Interviewer: The target is a DRBM domain-containing protein from Fomitopsidaceae.

Target sequence: MSTNQDNKPISHWRMELNNIVQKNKALGEVKWDKDYSPHGHQGPWTAVVRINGVEYGTGQGSSKDAAREVAAKMAYEEVVRRLRGE

Starting antibody Fv, numbered sequentially along each chain: VH: QVQLQQSGAELMKPGASVKISCKATGYTITDYDMAWVKQRPGHGLEWIGEIDPKSGRTNYNEKFKGKATFTADTSSNTAYMQLSSLTSEDSAVYYCARISDVSDSLAYWGQGTTLTVSS VL: DIQMTQTTSSLSASLGDRVTISCRASQDVDDLLNWYQQKPDGTVKLLIYYGISLQSGVPSRFSGSGSGTDYSLTISNLEQEDIATYFCQQSDDSGSTFGGGTKLEIK

Backbone model:
Amino acid sequence: MSTNQDNKPISHWRMELNNIVQKNKALGEVKWDKDYSPHGHQGPWTAVVRINGVEYGTGQGSSKDAAREVAAKMAYEEVVRRLRGE
Amino acid sequence: QVQLQQSGAELMKPGASVKISCKATGYTITDYDMAWVKQRPGHGLEWIGEIDPKSGRTNYNEKFKGKATFTADTSSNTAYMQLSSLTSEDSAVYYCARISDVSDSLAYWGQGTTLTVSS
Amino acid sequence: DIQMTQTTSSLSASLGDRVTISCRASQDVDDLLNWYQQKPDGTVKLLIYYGISLQSGVPSRFSGSGSGTDYSLTISNLEQEDIATYFCQQSDDSGSTFGGGTKLEIK
Repeated sequence: MSTNQDNKPISHWRMELNNIVQKNKALGEVKWDKDYSPHGHQGPWTAVVRINGVEYGTGQGSSKDAAREVAAKMAYEEVVRRLRGE
Repeated sequence: QVQLQQSGAELMKPGASVKISCKATGYTITDYDMAWVKQRPGHGLEWIGEIDPKSGRTNYNEKFKGKATFTADTSSNTAYMQLSSLTSEDSAVYYCARISDVSDSLAYWGQGTTLTVSS
Repeated sequence: DIQMTQTTSSLSASLGDRVTISCRASQDVDDLLNWYQQKPDGTVKLLIYYGISLQSGVPSRFSGSGSGTDYSLTISNLEQEDIATYFCQQSDDSGSTFGGGTKLEIK
């Protein structure tokens, strides 16, 4: 059975970011800042992702994974912009 | 050179408690979540749960709630798992493993700690 | 709960062979699937994450494939050091489940 694009949203931005950076190794290493929530375990959570030490994305969400997806989406889009010549 | 060094083998009686340590070198444990895994012959690998050493937040497999308790000591860069009310079913090899921030996979593993529970 | 099945518990092959180890999930795991190698001495190492991505330092003769519920690990040009047990694993923010393992022996 196909992966069924209708059943799988394009929402695995951490995976997509990893894939594009692996294809473009000159960009450097992906590193995540440790997630932060000023209210303990309950959120909201803040996530920051860096490539070669440079911040590429930040995100907030109700969970760690939600915040990371927002940050990864922002980072992916920034990678695409830079690869196109910005 | 990330390394996770676990405490040595334990021989315990039923009803006792044991605390297994996992000392990290080559990184600061507050930078990554830590998983704990059980391995028995015939039962494969079982995920026990994970801890965020920075906040102390834990997530336990329902099967191990009440059995396992995770803690971390940031000053010694060491994670711990305590197993309570030991039975023969707890006889296994136990691993700690660092969780990748890229993929949530278990990128670095400790050498394992053998626990034998016998009367 | 997601169940991970490796129906082949033991497999024998010759040096230089191409070997494929299968893993089936009870539901779609959306490529959130990892492969591990456990040597006879108990040491464990991550081989593949996200279904197909090769972990740093892992030889290119290892590859992952599959999608949805069906995943495979392929070892090309089998070497003596590949004697090990291989585990698949799904992992998401609610938890993690391992397959039962496939022991690879070289005849």

Designer: Every structure and effect on binding here is a model's prediction, presumably a reasonable guess, and none is measured.

Interviewer: The first candidate has heavy V102A. How does it fare?

Designer: It ranks about level with the start, which remains the parent sequence. In CDR-H3, the valine rests against target N18. Alanine instead sits against target R14, W32 and R68, and its backbone hydrogen-bonds to R14. The light chain gains contacts with target H12 and M15, but heavy D104 loses its salt bridge to R14, so gains and losses may cancel.

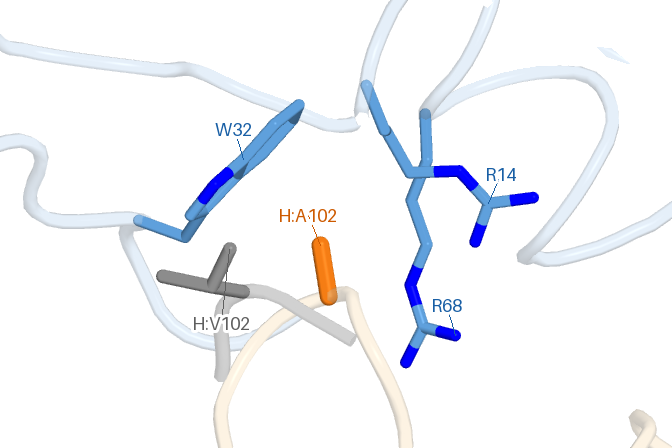
Heavy V102A near target R14, W32 and R68, with the old binder laid onto the new pose; in close-ups the old side chain is gray, the new one orange and target residues blue. Here and below, any dashes link polar atoms that lie close in one sampled model; only those that persist from model to model count as bonds in the text.

Interviewer: What about heavy S55L with heavy D104G?

Designer: The calculation strongly disfavors them, and gives no reliable pose. S55 in CDR-H2 only grazes target H41, whereas D104 in CDR-H3 forms salt bridges with target R14 and R68. Glycine removes that charge and loosens the backbone, a plausible cause, though the larger leucine could contribute.

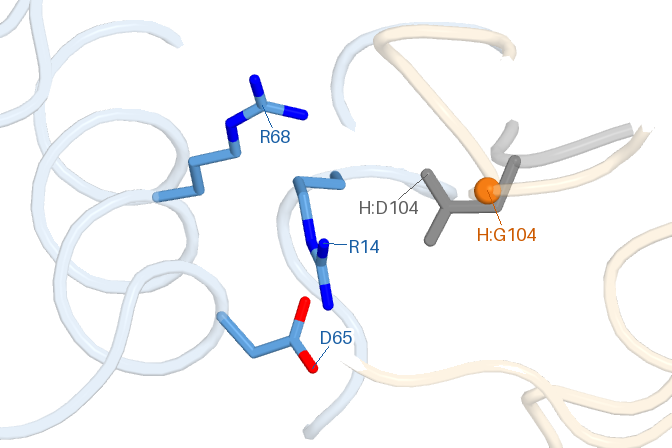
Heavy D104G with target R14, D65 and R68.

Interviewer: And heavy R57V with light Y50N?

Designer: That candidate ranks far lower, and its placement is uncertain. Heavy R57 in CDR-H2 lies against target H41 and W45, near the like-charged K64. Light Y50 in CDR-L2 covers target R14 and M15. Both replacements are smaller, so lost packing may outweigh any relief from repulsion.

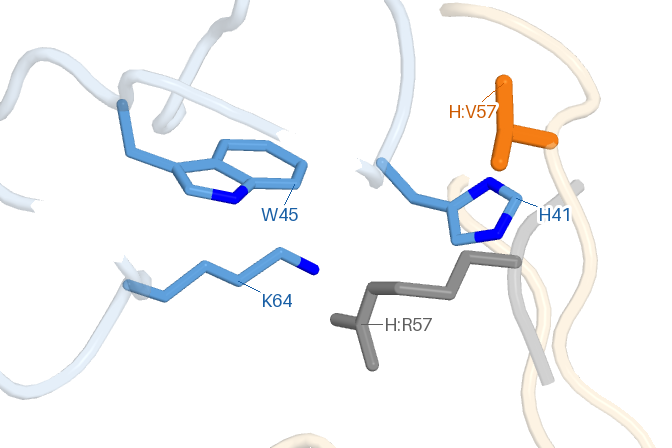
Heavy R57V with target H41, W45 and K64.

Interviewer: What does heavy V102Y do?

Designer: It makes a much poorer predicted binder, with no dependable pose. The valine touches target N18, and alanine is tolerated in its place, so I infer that a large aromatic ring has too little room there.

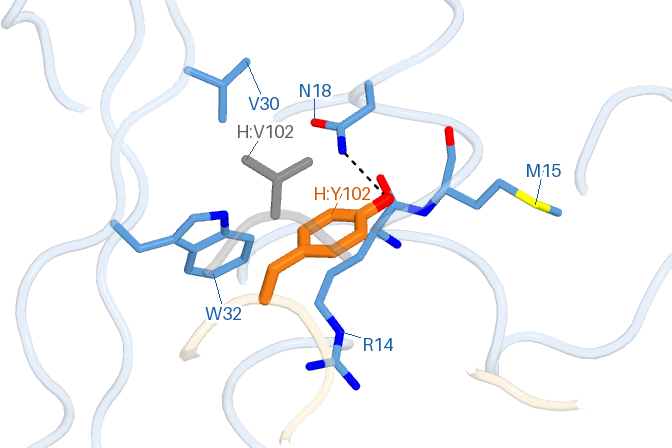
Heavy V102Y with target R14, M15, N18, V30 and W32.

Interviewer: Next comes light Y50M with light D93R.

Designer: This pair is far inferior by the score, and the model cannot settle on a complex. Methionine replaces the flat ring over target R14 and M15 with a flexible chain. D93 in CDR-L3 touches the like-charged target D65, so arginine looks attractive on paper, but target K64 and R68 are positive neighbors of D65. Either change could be responsible.

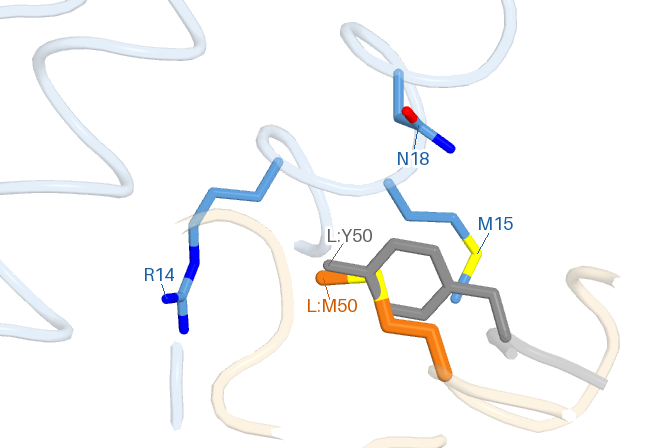
Light Y50M with target R14, M15 and N18.

Interviewer: How about heavy D101L alone?

Designer: It ranks worse, without a trustworthy pose. This CDR-H3 aspartate lies against target W32, in a strand, and hydrogen-bonds to its backbone. Leucine's side chain cannot accept that bond, which suggests that a polar group suits this spot.

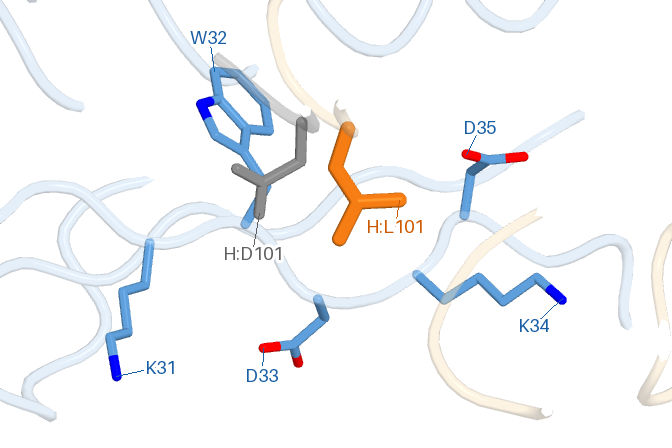
Heavy D101L with target K31, W32, D33, K34 and D35.

Interviewer: What happens with heavy D33F and light D30S?

Designer: The candidate is heavily disfavored by the calculation, and its binding mode is unresolved. Heavy D33 in CDR-H1 forms salt bridges with target K34 and K64, while light D30 in CDR-L1 hydrogen-bonds to target H12. I suspect the neutral ring beside two lysines most, though the changes are not separated.

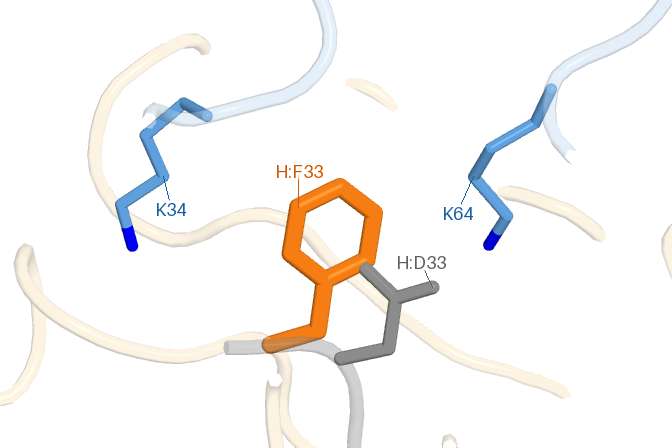
Heavy D33F with target K34 and K64.

Interviewer: And heavy D33V with light Y50R?

Designer: They rank much worse, with no convincing pose. Valine also gives up the salt bridges to target K34 and K64, and arginine would put a positive charge where the tyrosine meets target R14. Both could be electrostatic mismatches.

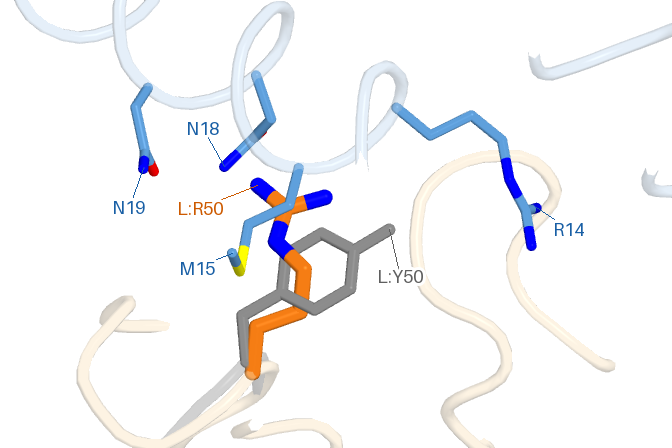
Light Y50R with target R14, M15, N18 and N19, the variant laid onto the earlier design's pose.

Interviewer: Take heavy K54D with light Y50F.

Designer: The ranking hardly moves, so the starting design is still the parent sequence. Heavy K54 in CDR-H2 rests on target K34, which the short aspartate scarcely reaches. Phenylalanine keeps the packing on target R14 and M15 and adds N18, while heavy D101 gains a hydrogen bond from its backbone to target R68. At light 50, the ring seems to matter more than the hydroxyl.

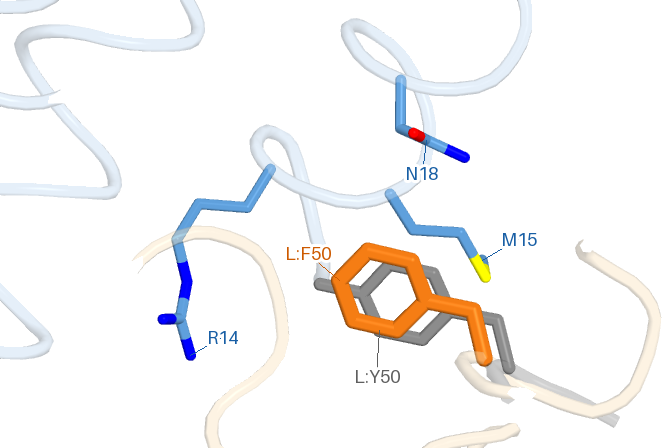
Light Y50F with target R14, M15 and N18.

Interviewer: What of heavy V102I with light Y50S?

Designer: The result is a far poorer predicted binder that the model cannot place reliably. Isoleucine adds bulk where valine meets target N18, and serine removes the ring from target R14 and M15. Crowding and lost packing both fit the earlier candidates, and I cannot tell them apart here.

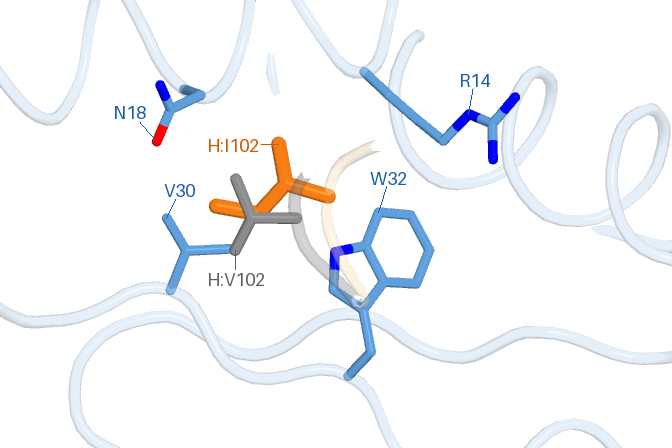
Heavy V102I with target R14, N18, V30 and W32.

Interviewer: How do heavy I99A and light D31Y compare?

Designer: They rank higher and become the parent sequence. Heavy 99 in CDR-H3 has no consistent target contact before or after. In CDR-L1, light D31 touches target M15, while tyrosine spans both H12 and M15, and a ring plausibly suits histidine and methionine better than a small charged group does.

The contacts also shift elsewhere. Heavy D101 trades its packing and side-chain bond at target W32 for packing on target K31 and a backbone-to-backbone bond with W32. Light D93 gains a hydrogen bond to the backbone of target K64, and heavy K54 eases off target K34. The alanine may help indirectly, so the credit stays shared.

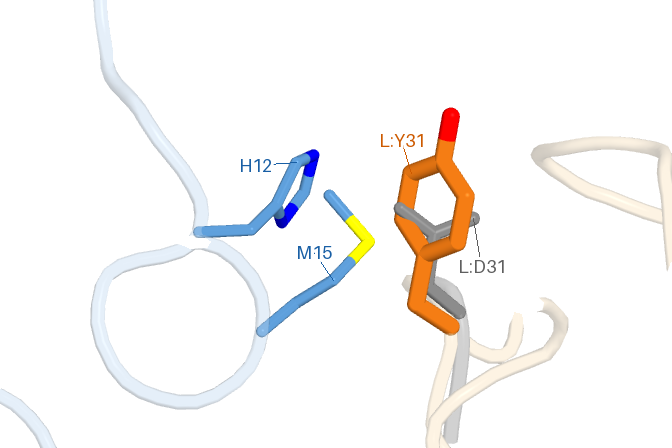
Light D31Y with target H12 and M15, the old binder laid onto the new pose.

Interviewer: From there, what about heavy R57Q with light Y49Q?

Designer: The ranking falls far lower, and no pose is credible. Heavy R57 lies on target H41, and light Y49, a framework residue, both contacts and hydrogen-bonds to target N18. Glutamine can form hydrogen bonds, but may not reproduce the reach or shape of either.

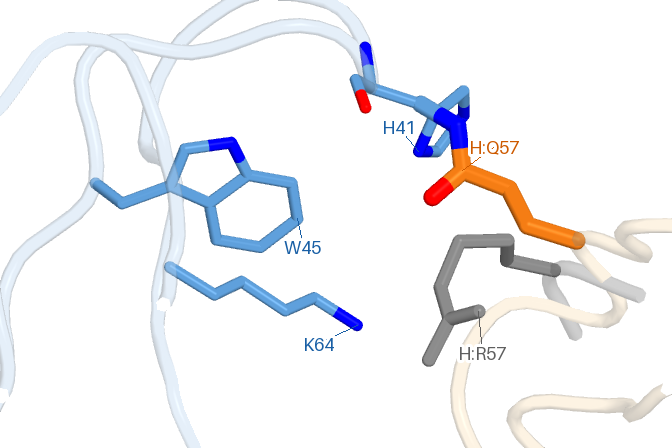
Heavy R57Q with target H41, W45 and K64.

Interviewer: And heavy K54E with heavy D104E?

Designer: The calculation favors this candidate, and both changes carry forward. K54 hardly meets target K34, whereas E54 forms a salt bridge with it, although heavy D33 loses its own bridge to that lysine. In the parent sequence, D104 bridges only to target R68 and sits near the like-charged D65. E104 bridges to both R14 and R68 and packs against R68. Glutamate's extra length may help at both positions, but neither is tested alone.

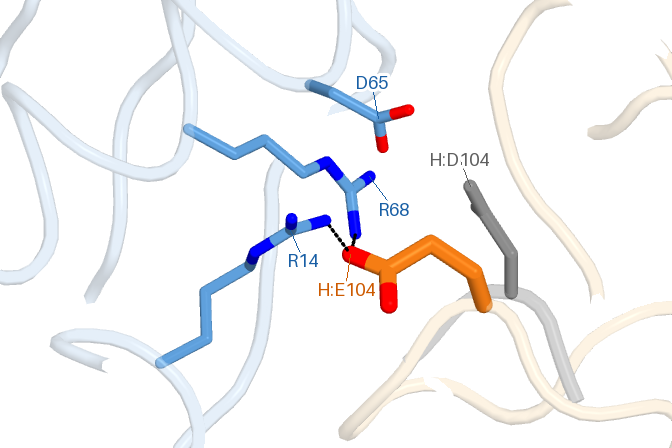
Heavy D104E with target R14, D65 and R68.

Interviewer: What does light Y49Q do by itself?

Designer: It is markedly inferior by the score. Tyrosine packs against target N18 and hydrogen-bonds to it, while glutamine only brushes it. Heavy D101 also loses its contacts with target K31 and W32, and heavy E104 its bridge to target R14. Glutamine here seems to unsettle the wider interface, so the cost may extend beyond the lost ring.

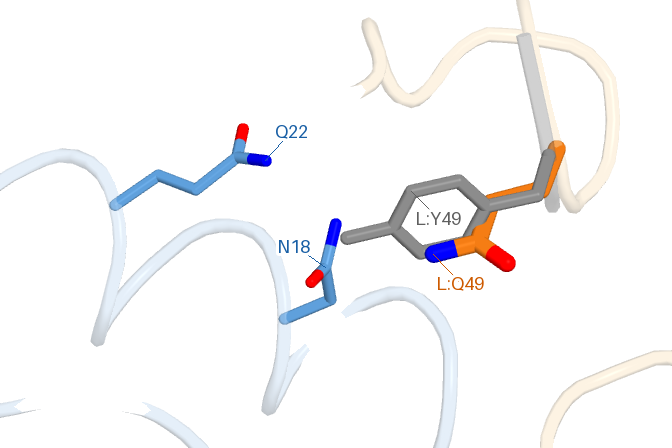
Light Y49Q with target N18 and Q22.

Interviewer: How about heavy E54R with heavy S103P?

Designer: That pair ranks lower. Arginine gives up the salt bridge to target K34, instead lying against it and hydrogen-bonding to the backbone of target D35. In CDR-H3, proline packs against target W32 and R68, which serine only skims. Heavy D33 switches its bridge from target K64 to K34, and light D93 leaves target S63. The charge reversal or a stiffer loop could outweigh the added packing.

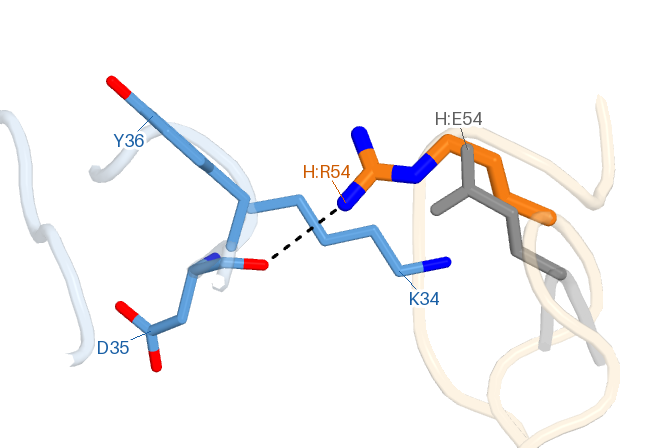
Heavy E54R with target K34, D35 and Y36.

Interviewer: What about heavy Y32R?

Designer: It gives a better predicted binder and becomes the parent sequence. The CDR-H1 tyrosine has no lasting target contact, but arginine hydrogen-bonds to the backbone of target W32. A long donor reaching the strand probably explains the gain, even though light D30 loses its packing on target H12.

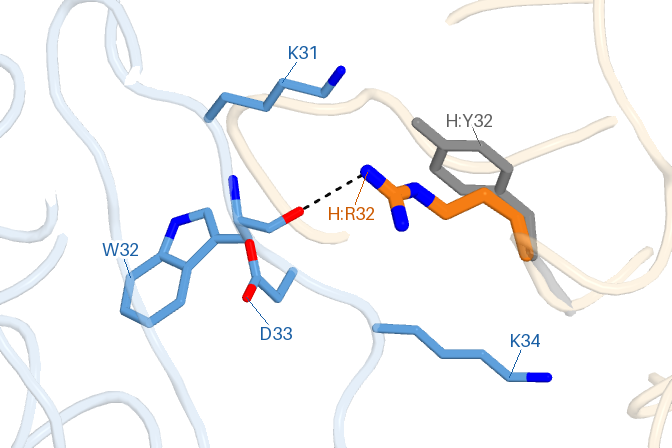
Heavy Y32R with target K31, W32, D33 and K34.

Interviewer: And light Y49S with light L54S?

Designer: Together they rank far worse. Y49 packs on target N18 and hydrogen-bonds to N18 and Q22, while the backbone of L54 in CDR-L2 bonds to Q22. Neither serine keeps a steady contact, and light D93 loses a hydrogen bond to target S63 and packing on D65. Leucine may help hold its loop in position.

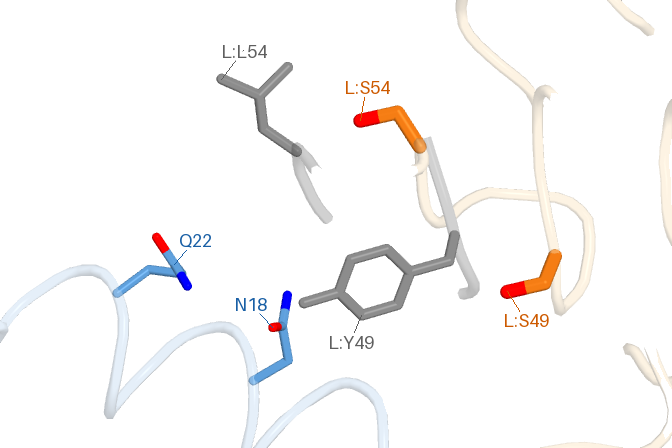
Light Y49S and light L54S with target N18 and Q22.

Interviewer: What about light D30S with light Y49S?

Designer: The calculation rates this about equal to the parent sequence, which stays. S30 loses the aspartate's hydrogen bond to target H12, and S49 again loses the contacts with target N18 and Q22. The contacts do not explain why this costs so little. It suggests that the previous drop involves L54S, alone or in combination, and that Y49 is not indispensable, despite the glutamine result.

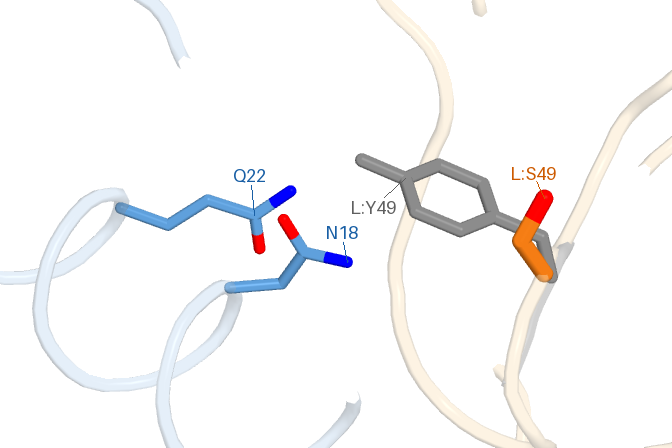
Light Y49S with target N18 and Q22.

Interviewer: Which design is best overall?

Designer: The one with heavy Y32R, K54E, I99A and D104E plus light D31Y. It ranks far higher than the start, and its predicted interface is confident.

Final sequence: VH: QVQLQQSGAELMKPGASVKISCKATGYTITDRDMAWVKQRPGHGLEWIGEIDPESGRTNYNEKFKGKATFTADTSSNTAYMQLSSLTSEDSAVYYCARASDVSESLAYWGQGTTLTVSS VL: DIQMTQTTSSLSASLGDRVTISCRASQDVDYLLNWYQQKPDGTVKLLIYYGISLQSGVPSRFSGSGSGTDYSLTISNLEQEDIATYFCQQSDDSGSTFGGGTKLEIK

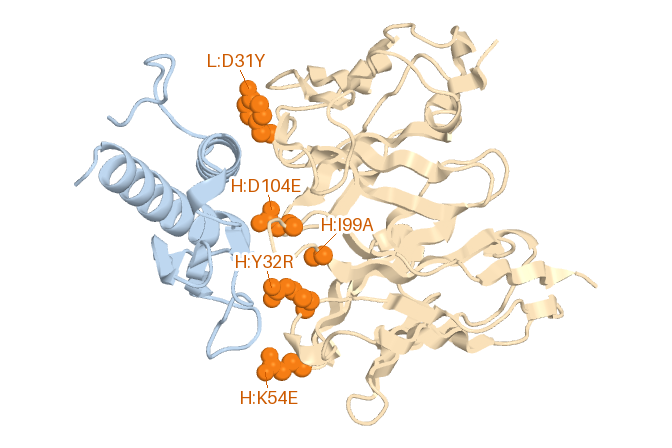
The whole final complex, with the target pale blue, the binder pale orange and side chains that differ from the start as orange spheres.

Interviewer: So what does this target want from a binder?

Designer: The predictions favor acids facing its basic residues: heavy D33 at target K64, heavy D52 and E54 at target K34, and heavy E104 between target R14 and R68. They favor hydrogen bonds to the backbone of target W32, made by the heavy R32 side chain and the backbones of heavy D101 and V102. Over the target helix they favor aromatic rings, with light Y31 on H12 and M15, and tyrosine or phenylalanine at light 50 on R14, M15 and N18.

The clearest things to avoid, each disfavored alone, are tyrosine at heavy 102, where valine or alanine fits, leucine at heavy 101, and glutamine at light 49. Paired changes also argue, less firmly, against removing the heavy-chain acids or the ring at light 50, and against replacing heavy R57, light L54 or light D93.